Mutating a nanobody against a DUF1934 domain-containing protein

The target was a DUF1934 domain-containing protein from Staphylococcaceae.

Target sequence: MDKKETMYRINQVVDMNGERKRYEQTVTAEVLERKDRYLRYTEQLDDYEIDVVMRVGDDFIKIQRRGIINMNFHFQQGETTDTFYESPAGKHHFRINTIVLDIGEVAIEIRYELYDHNGKLGDYHYKIRKVG

Starting nanobody, numbered sequentially rather than by an antibody scheme: QVQLVETGGGLVQPGGSLKLSCAASGSNLYGKPVGWYRQAPGKQRELVATMFFGGNAYSEDSVKGRFTISRDNAKNTVYLQMNSLKPEDTAVYYCNAGNPFITGERYWGQGTQVTVSS

Modelled complex:
């Protein structure tokens, strides 16, 4: 069975520590449509590859990142969810408060806040859009 | 424009100590994971020590008990205290900083040479 691949552009805006940073990358994802839509792709973190699976439901997004770090995101409109960041330094607990979740056919937009046990770490704007 | 600059490397005898510094400009390191990596000739770059939010630190088994990572947020600087140095610690040492939730964006310094030799 031949691999079916679609290109996506990912844009992120991060407001953290009084600084705003913008990031852009293009990924080629394997797309599988069932009850939910699944996107599988890889990301580069330093010299490491991170395997990513994004599950797009009707009203939620789940992202699993695996490699030298392991993370699971769960975005649900108006919900605060738990996320654990696993790395060689250990397991760290964060919370994600999803402010906006806009799921479309060609684009997904997520605005969320990130927290640790000390309080708010930053504001994130994540957008992924099909190229072409 | 983000810059990380490592200093403090040099030649030291076995059993000696060095303290490496990594000064950051163009970005505030507060709230970001920081780490030290090293690359010996002919080898891949490897993690040495890292520090996460809240000051939790990790060191690889080969340097555990000898190397300590720390940070000074007021100076926007990360340190690596290296004690009981061995010839096997000879390498170029790099600091690294990044946001764990930002795909594909990490900052690296130019490196500082540490040579442990009689």
């Amino acid at each position: 069975m031949d691999k079916k691949e679609t290109m996506y552009r990912i844009n992120q805006v991060v407001d953290m520590n009084g600084e705003r940073k913008r990031y852009e990358q293009t990924v080629t994802a394997e797309v599988l449509e069932r009850k939910d839509r699944y996107l599988r792709y890889t990301e580069q973190l330093d010299d490491y590859e991170i395997d990513v699976v994004m599950r797009v439901g009707d009203d939620f997004i789940k992202i699993q990142r695996r490699g030298i770090i392991n993370m699971n995101f769960h975005f649900q409109q108006g919900e605060t969810t738990d996320t654990f960041y696993e790395s060689p330094a250990g397991k760290h607990h964060f919370r994600i408060n999803t402010i906006v979740l806009d799921i479309g056919e060609v684009a997904i937009e997520i605005r969320y806040e990130l927290y640790d046990h000390n309080g708010k770490l930053g504001d994130y704007h994540y957008k992924i859009r099909k190229v072409g | 424009q983000v810059q990380l600059v490592e200093t403090g490397g040099g030649l030291v005898q076995p059993g000696g100590s060095l303290k490496l510094s990594c000064a950051a400009s163009g970005s505030n390191l507060y709230g970001k994971p920081v780490g030290w990596y090293r690359q010996a000739p002919g080898k891949q770059r490897e993690l040495v020590a890292t520090m996460f939010f809240g000051g939790n630190a990790y060191s690889e088994d080969s340097v555990k008990g000898r190397f300590t990572i720390s940070r000074d947020n007021a100076k926007n600087t990360v340190y690596l205290q290296m004690n009981s140095l061995k010839p096997e610690d000879t390498a170029v040492y790099y600091c690294n900083a990044g946001n764990p939730f930002i795909t594909g964006e990490r900052y690296w310094g130019q490196g500082t040479q540490v040579t442990v030799s009689s």

All structures and outcomes here were computed, with no binding measurements behind them.

The first design made the mutation E105->Y in the binder's CDR3, and it was flagged as a possible loss of affinity. A negatively charged side chain gave way to a large aromatic one. Neither this design nor the starting nanobody could be placed reliably on the target, so no contact explained the result. The starting sequence remained the template, meaning the best design so far, on which the next was built.

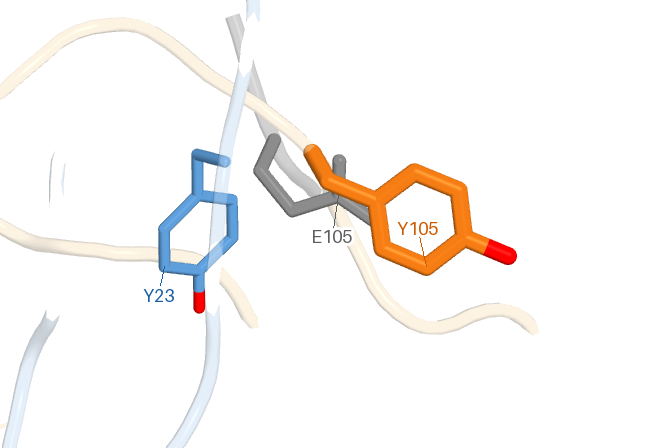
E105->Y near target Y23, with the old side chain in gray, the new one in orange and the target's residues in blue. Here and below, any dashes link polar atoms that lie close in one sampled model; some don't hold up in repeat predictions, and the text doesn't count them.

Applied to the template, I102->N in CDR3 was predicted to be detrimental to binding. Asparagine is about the size of isoleucine but polar, so losing hydrophobic surface may have mattered. With no dependable model of either complex, that was only an inference. The mutation was dropped.

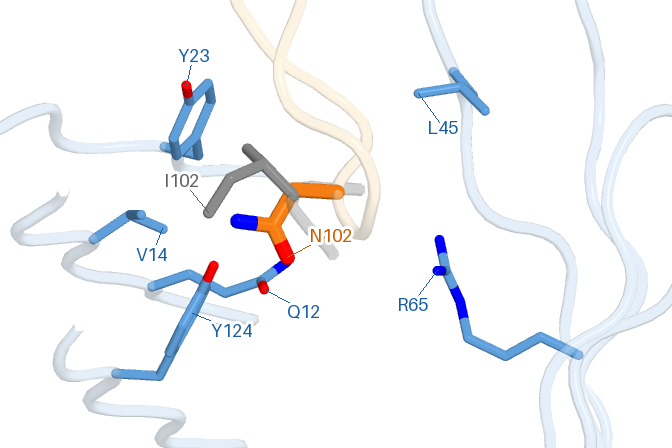
I102->N among target Q12, V14, Y23, L45, R65 and Y124.

F52->T, in the binder's CDR2, weakened predicted binding. It replaced an aromatic ring with a small, branched side chain bearing a hydroxyl. The binder's position was uncertain before and after, which left the cause open, and the template kept F52.

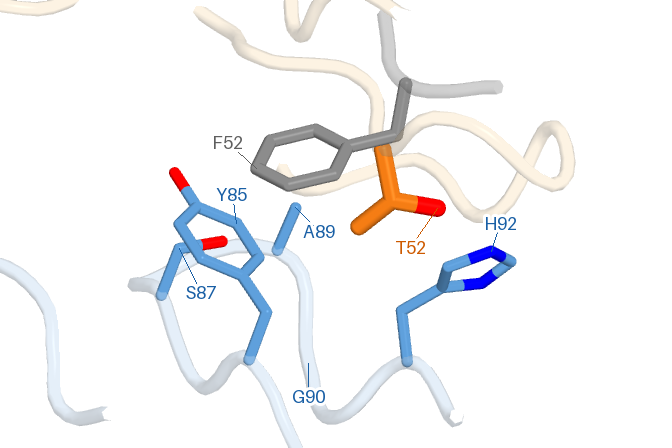
F52->T near target Y85, S87, A89, G90 and H92.

After R106->K in CDR3, the modelled interface was plausibly less stable. Lysine preserved the positive charge but lacked arginine's flat guanidinium group, which can donate several hydrogen bonds. Neither model was firm enough to show whether that mattered, and the template was unchanged.

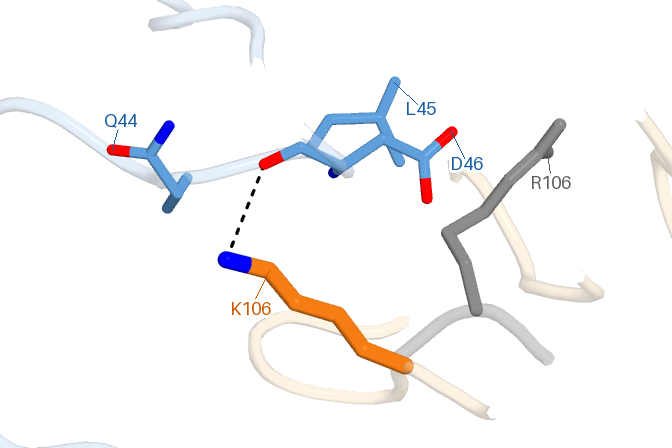
R106->K beside target Q44, L45 and D46.

With Y30->V in CDR1, interaction with the target was expected to be about the same. Trading a large phenolic side chain for a small aliphatic one left the binding arrangement unresolved, with no contacts to compare. The mutation was not carried forward.

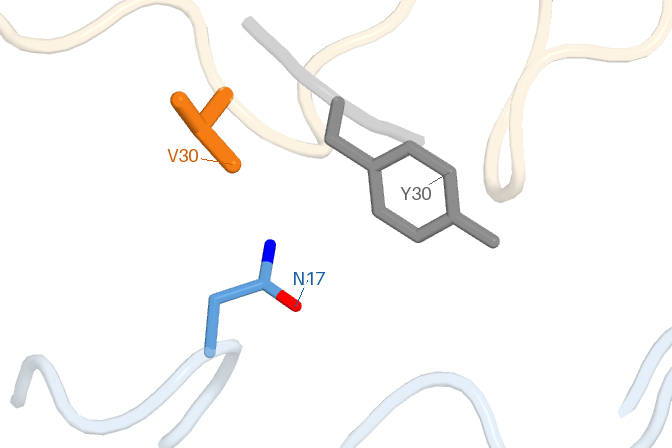
Y30->V next to target N17.

Swapping in F52->Y was predicted to leave the nanobody a roughly equal binder. Tyrosine kept the ring that threonine had removed, and may simply have been the milder change to CDR2. There was still no trustworthy placement on the target, and the starting sequence stayed as the template.

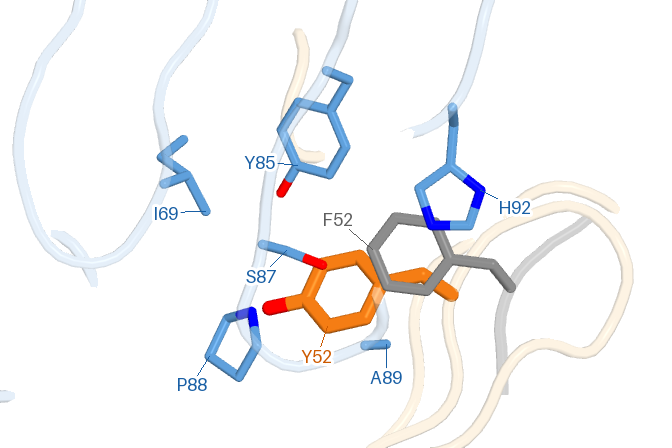
F52->Y with target I69, Y85, S87, P88, A89 and H92.

The next design combined F52->S in CDR2 with I102->A in CDR3, and the pair was flagged as a possible gain in affinity. The nanobody now took up a well-defined position, in which its S52 hydrogen-bonded to target H92 and its A102 rested against target Y23. A hydroxyl suits a histidine ring, and a methyl group can fit closely against a tyrosine.

Both mutations removed bulk, which may have let the loops settle onto the target. Yet a smaller residue at 52 had not been enough in F52->T, and neither new mutation was tested alone, so the credit belonged to the pair. This design became the template.

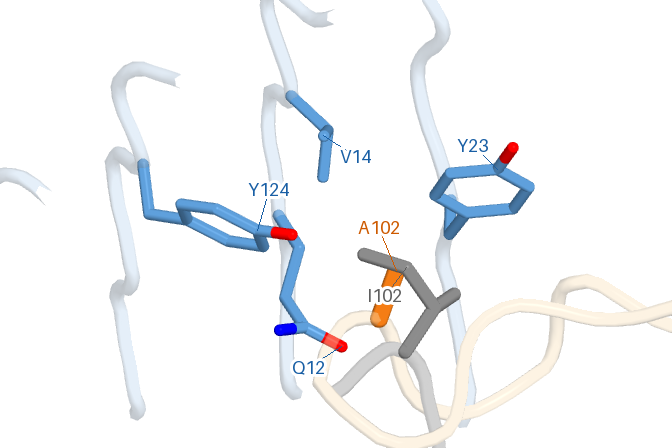
I102->A among target Q12, V14, Y23 and Y124.

Applied to this new template, G26->D in CDR1 was predicted to harm binding. The glycine had lightly brushed target E19 and K21, whereas the mutant could no longer be placed with confidence. Aspartate may have been repelled by target E19, or the loop may have needed glycine's backbone freedom. The template kept G26.

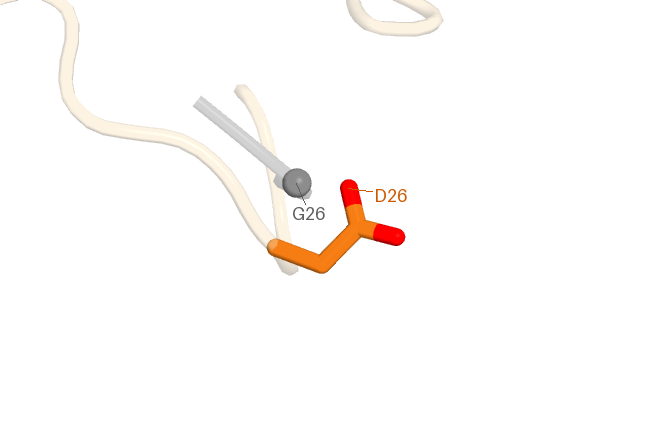
G26->D laid onto the earlier design's pose, with no target residue close enough to draw.

Together, G104->L and Y107->F in CDR3 greatly weakened predicted binding. In the template, G104 had only grazed target Y23, and Y107 had grazed target K21 and Y23. With both mutated, the defined binding arrangement was lost. Leucine could have crowded or reshaped the loop, and the missing tyrosine hydroxyl could have contributed, but this design did not separate the effects. Neither mutation was kept.

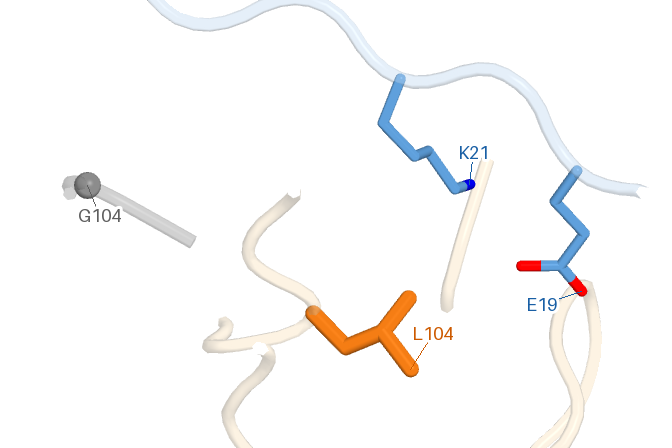
G104->L laid onto the earlier design's pose, near target E19 and K21.

The computed interface after F53->L in CDR2 was plausibly less stable. The phenylalanine had nestled against target Y85, H92 and F94, while the leucine design had no reliable placement. Leucine is also hydrophobic, so the result suggested that this cluster of target rings favored a broad, flat aromatic partner. F53 stayed in the template.

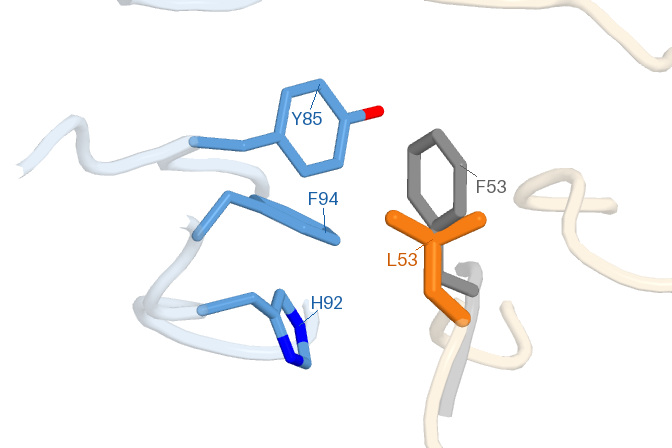
F53->L beside target Y85, H92 and F94.

With E105->D in CDR3, interaction with the target was predicted to be favored. Both the glutamate and the aspartate hydrogen-bonded to target Y23 and lay against it. Nearby, binder T103 stopped packing against target E43, so the contacts offered no clear reason for the gain. One possibility was that the shorter acid made the same hydrogen bond with less flexibility to give up. D105 joined S52 and A102 in the template.

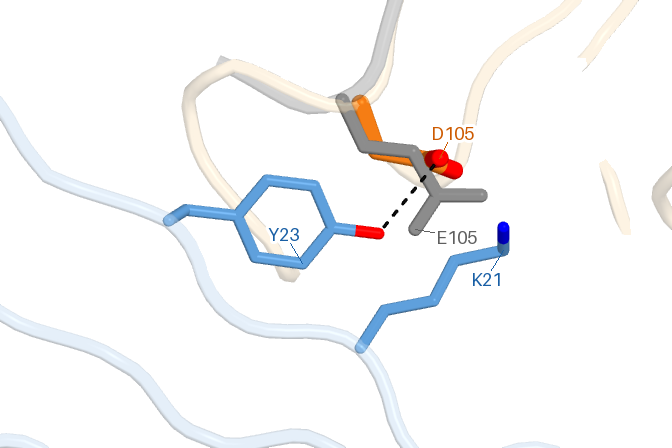
E105->D near target K21 and Y23.

Swapping in Y107->F alone was expected to leave the nanobody a weaker binder. The tyrosine's slight contacts with target K21 and Y23 gave way to no consistent contact, and binder N28 in CDR1 lost its packing against target N17. The hydroxyl may therefore have helped position the loops, despite the residue's marginal place at the interface. The loss was smaller than when G104->L came with it, hinting that the leucine had added its own cost, although the templates differed. Y107 was retained.

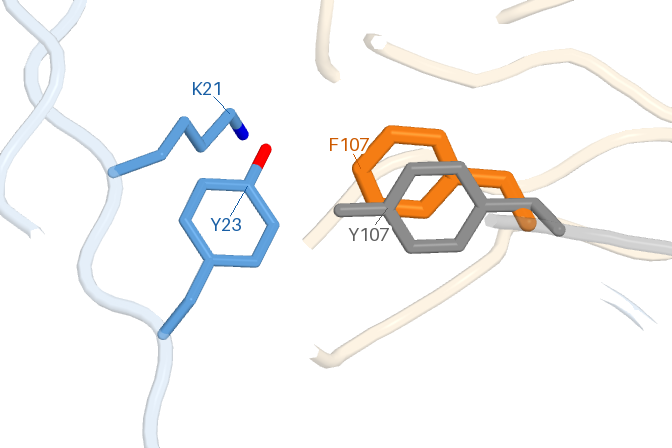
Y107->F near target K21 and Y23.

The CDR3 mutation F101->Y was flagged as a possible large loss of affinity. The phenylalanine had been surrounded by target M71, F73, T83, F94, L114 and Y124, with its backbone hydrogen-bonded to target Q12. With tyrosine, no dependable complex emerged. This mostly hydrophobic pocket probably had little room for an extra hydroxyl, and burying a polar group is costly unless it finds a well-placed partner. The template kept F101.

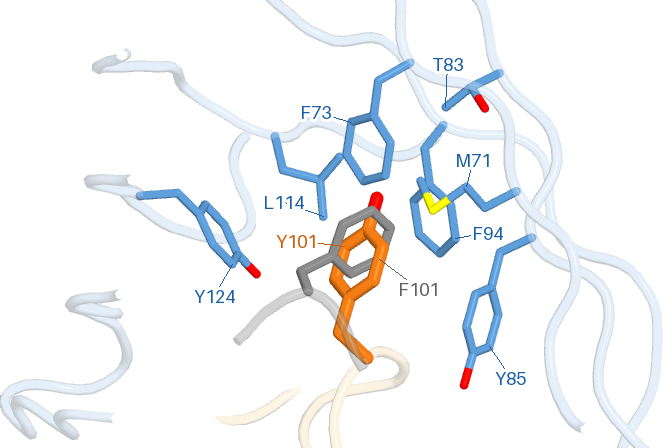
F101->Y among target M71, F73, T83, Y85, F94, L114 and Y124.

Applied to the template, N28->T in CDR1 was predicted to be strongly beneficial for binding. Asparagine and threonine each packed against target N17 and made a backbone hydrogen bond to target E19, so the contacts did not account for so large a change. Threonine branches close to the backbone and tends to favor extended conformations. It may have held this stretch in a shape ready to pair with the target. T28 was carried forward in the new template.

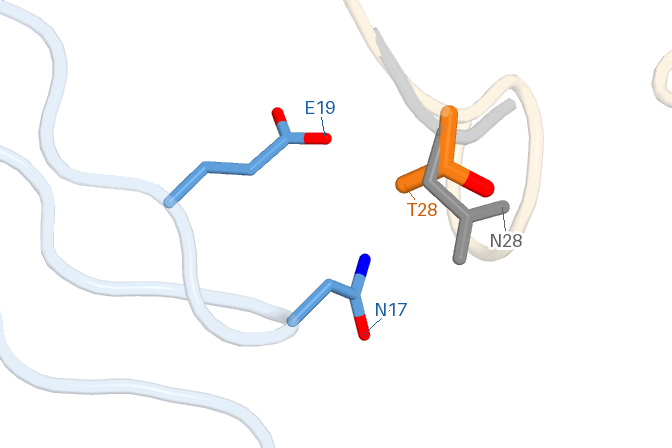
N28->T beside target N17 and E19.

N56->G in CDR2 weakened computed binding. The asparagine had leaned on target H92, whereas glycine only skimmed target A89. Binder S52 gained packing against target A89, but this evidently did not compensate. Removing the side chain may have both reduced the contact surface and loosened the loop. The mutation was discarded.

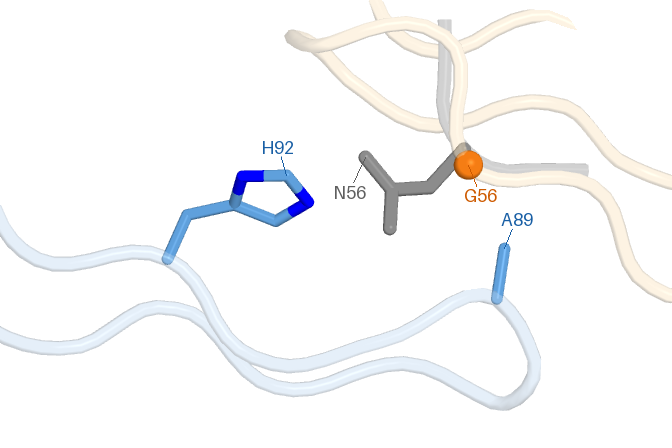
N56->G near target A89 and H92.

After T103->P in CDR3, the predicted interface was plausibly less stable. The threonine had made a backbone hydrogen bond to target Q12 and packed against target Q25. Proline made only glancing contacts with target Q12, Q25, E43 and R65. Its ring removes the backbone amide hydrogen and restricts the chain's shape, either of which could have broken the hydrogen bond. T103 remained in the template.

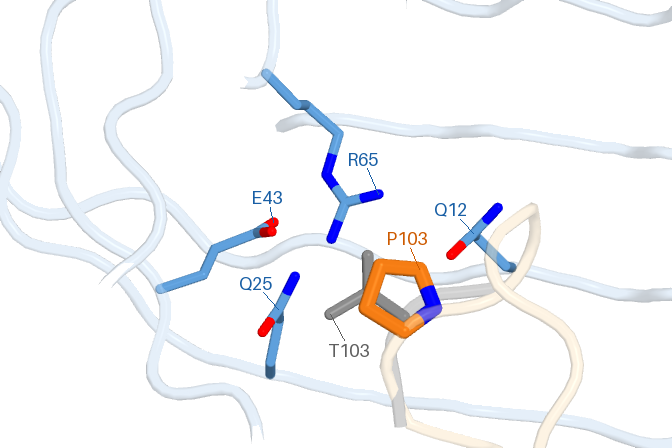
T103->P among target Q12, Q25, E43 and R65.

With A57->T in CDR2, interaction with the target was expected to be favored. Alanine and threonine each made only faint contact with target A89. Meanwhile, target H92 lost its hydrogen bond and packing with binder S52, along with its packing against binder N56. These changes did not explain the gain, though they suggested that the loop had shifted and that those contacts were dispensable in this setting. The mutation was kept.

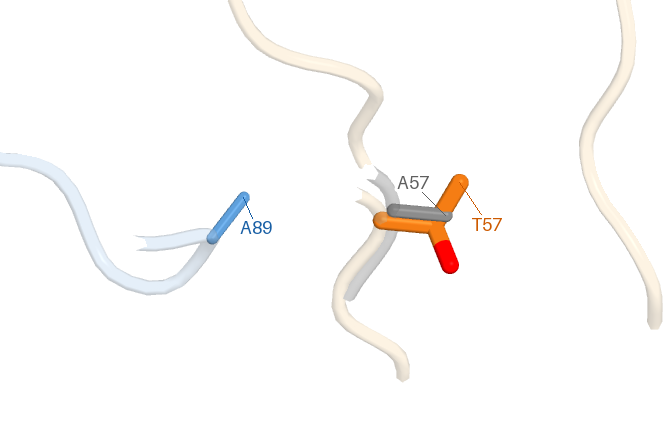
A57->T next to target A89.

That design was the best overall. It carried N28->T, F52->S, A57->T, I102->A and E105->D, had a confidently modelled interface, and was predicted to bind far better than the starting nanobody.

Final sequence: QVQLVETGGGLVQPGGSLKLSCAASGSTLYGKPVGWYRQAPGKQRELVATMSFGGNTYSEDSVKGRFTISRDNAKNTVYLQMNSLKPEDTAVYYCNAGNPFATGDRYWGQGTQVTVSS

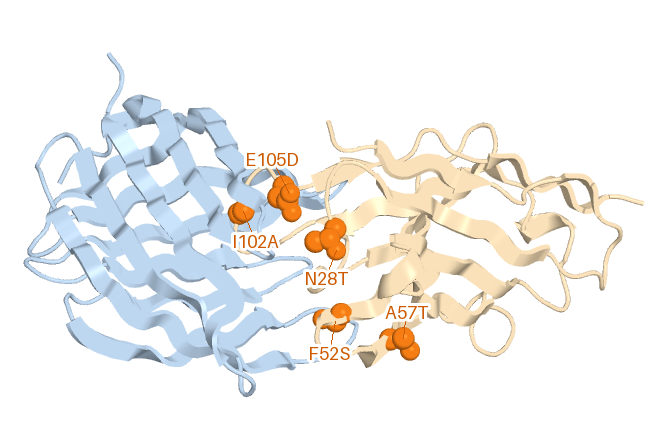
The whole final complex, with the target in pale blue, the binder in pale orange and the side chains that differ from the start as orange spheres.

Taken together, the predictions favored a binder that met the target's hydrophobic surface with aromatic rings. Phenylalanine at binder position 101 filled the pocket around target M71, F73 and L114, and phenylalanine at 53 lay against target Y85, H92 and F94. Binder P100 and P33 added packing on target Y85, while binder N56 and Y58 covered the target loop around A89.

Around this core, the models favored backbone hydrogen bonds. Binder G26, T28 and Y30 made them with target K21, E19 and N17, respectively, and binder F101 and T103 made them with target Q12. On the acidic side of the site, target D46 formed a salt bridge with binder R106 and hydrogen bonds with binder Y37, N96 and W108, while target D47 paired with binder R45. Of the binder residues facing those acids, only R106 was varied, and arginine fared better than lysine.

The other predicted preferences in the binder were threonine at 28 and 57, serine at 52 together with alanine at 102, and aspartate at 105 facing target Y23. The predictions argued against adding a hydroxyl at 101 or removing one at 107, and against leucine at 53, aspartate at 26, glycine at 56 and proline at 103. Threonine at 52, asparagine at 102 and tyrosine at 105 were disfavored in the starting sequence, and leucine at 104 remained suspect, although it was never tested alone.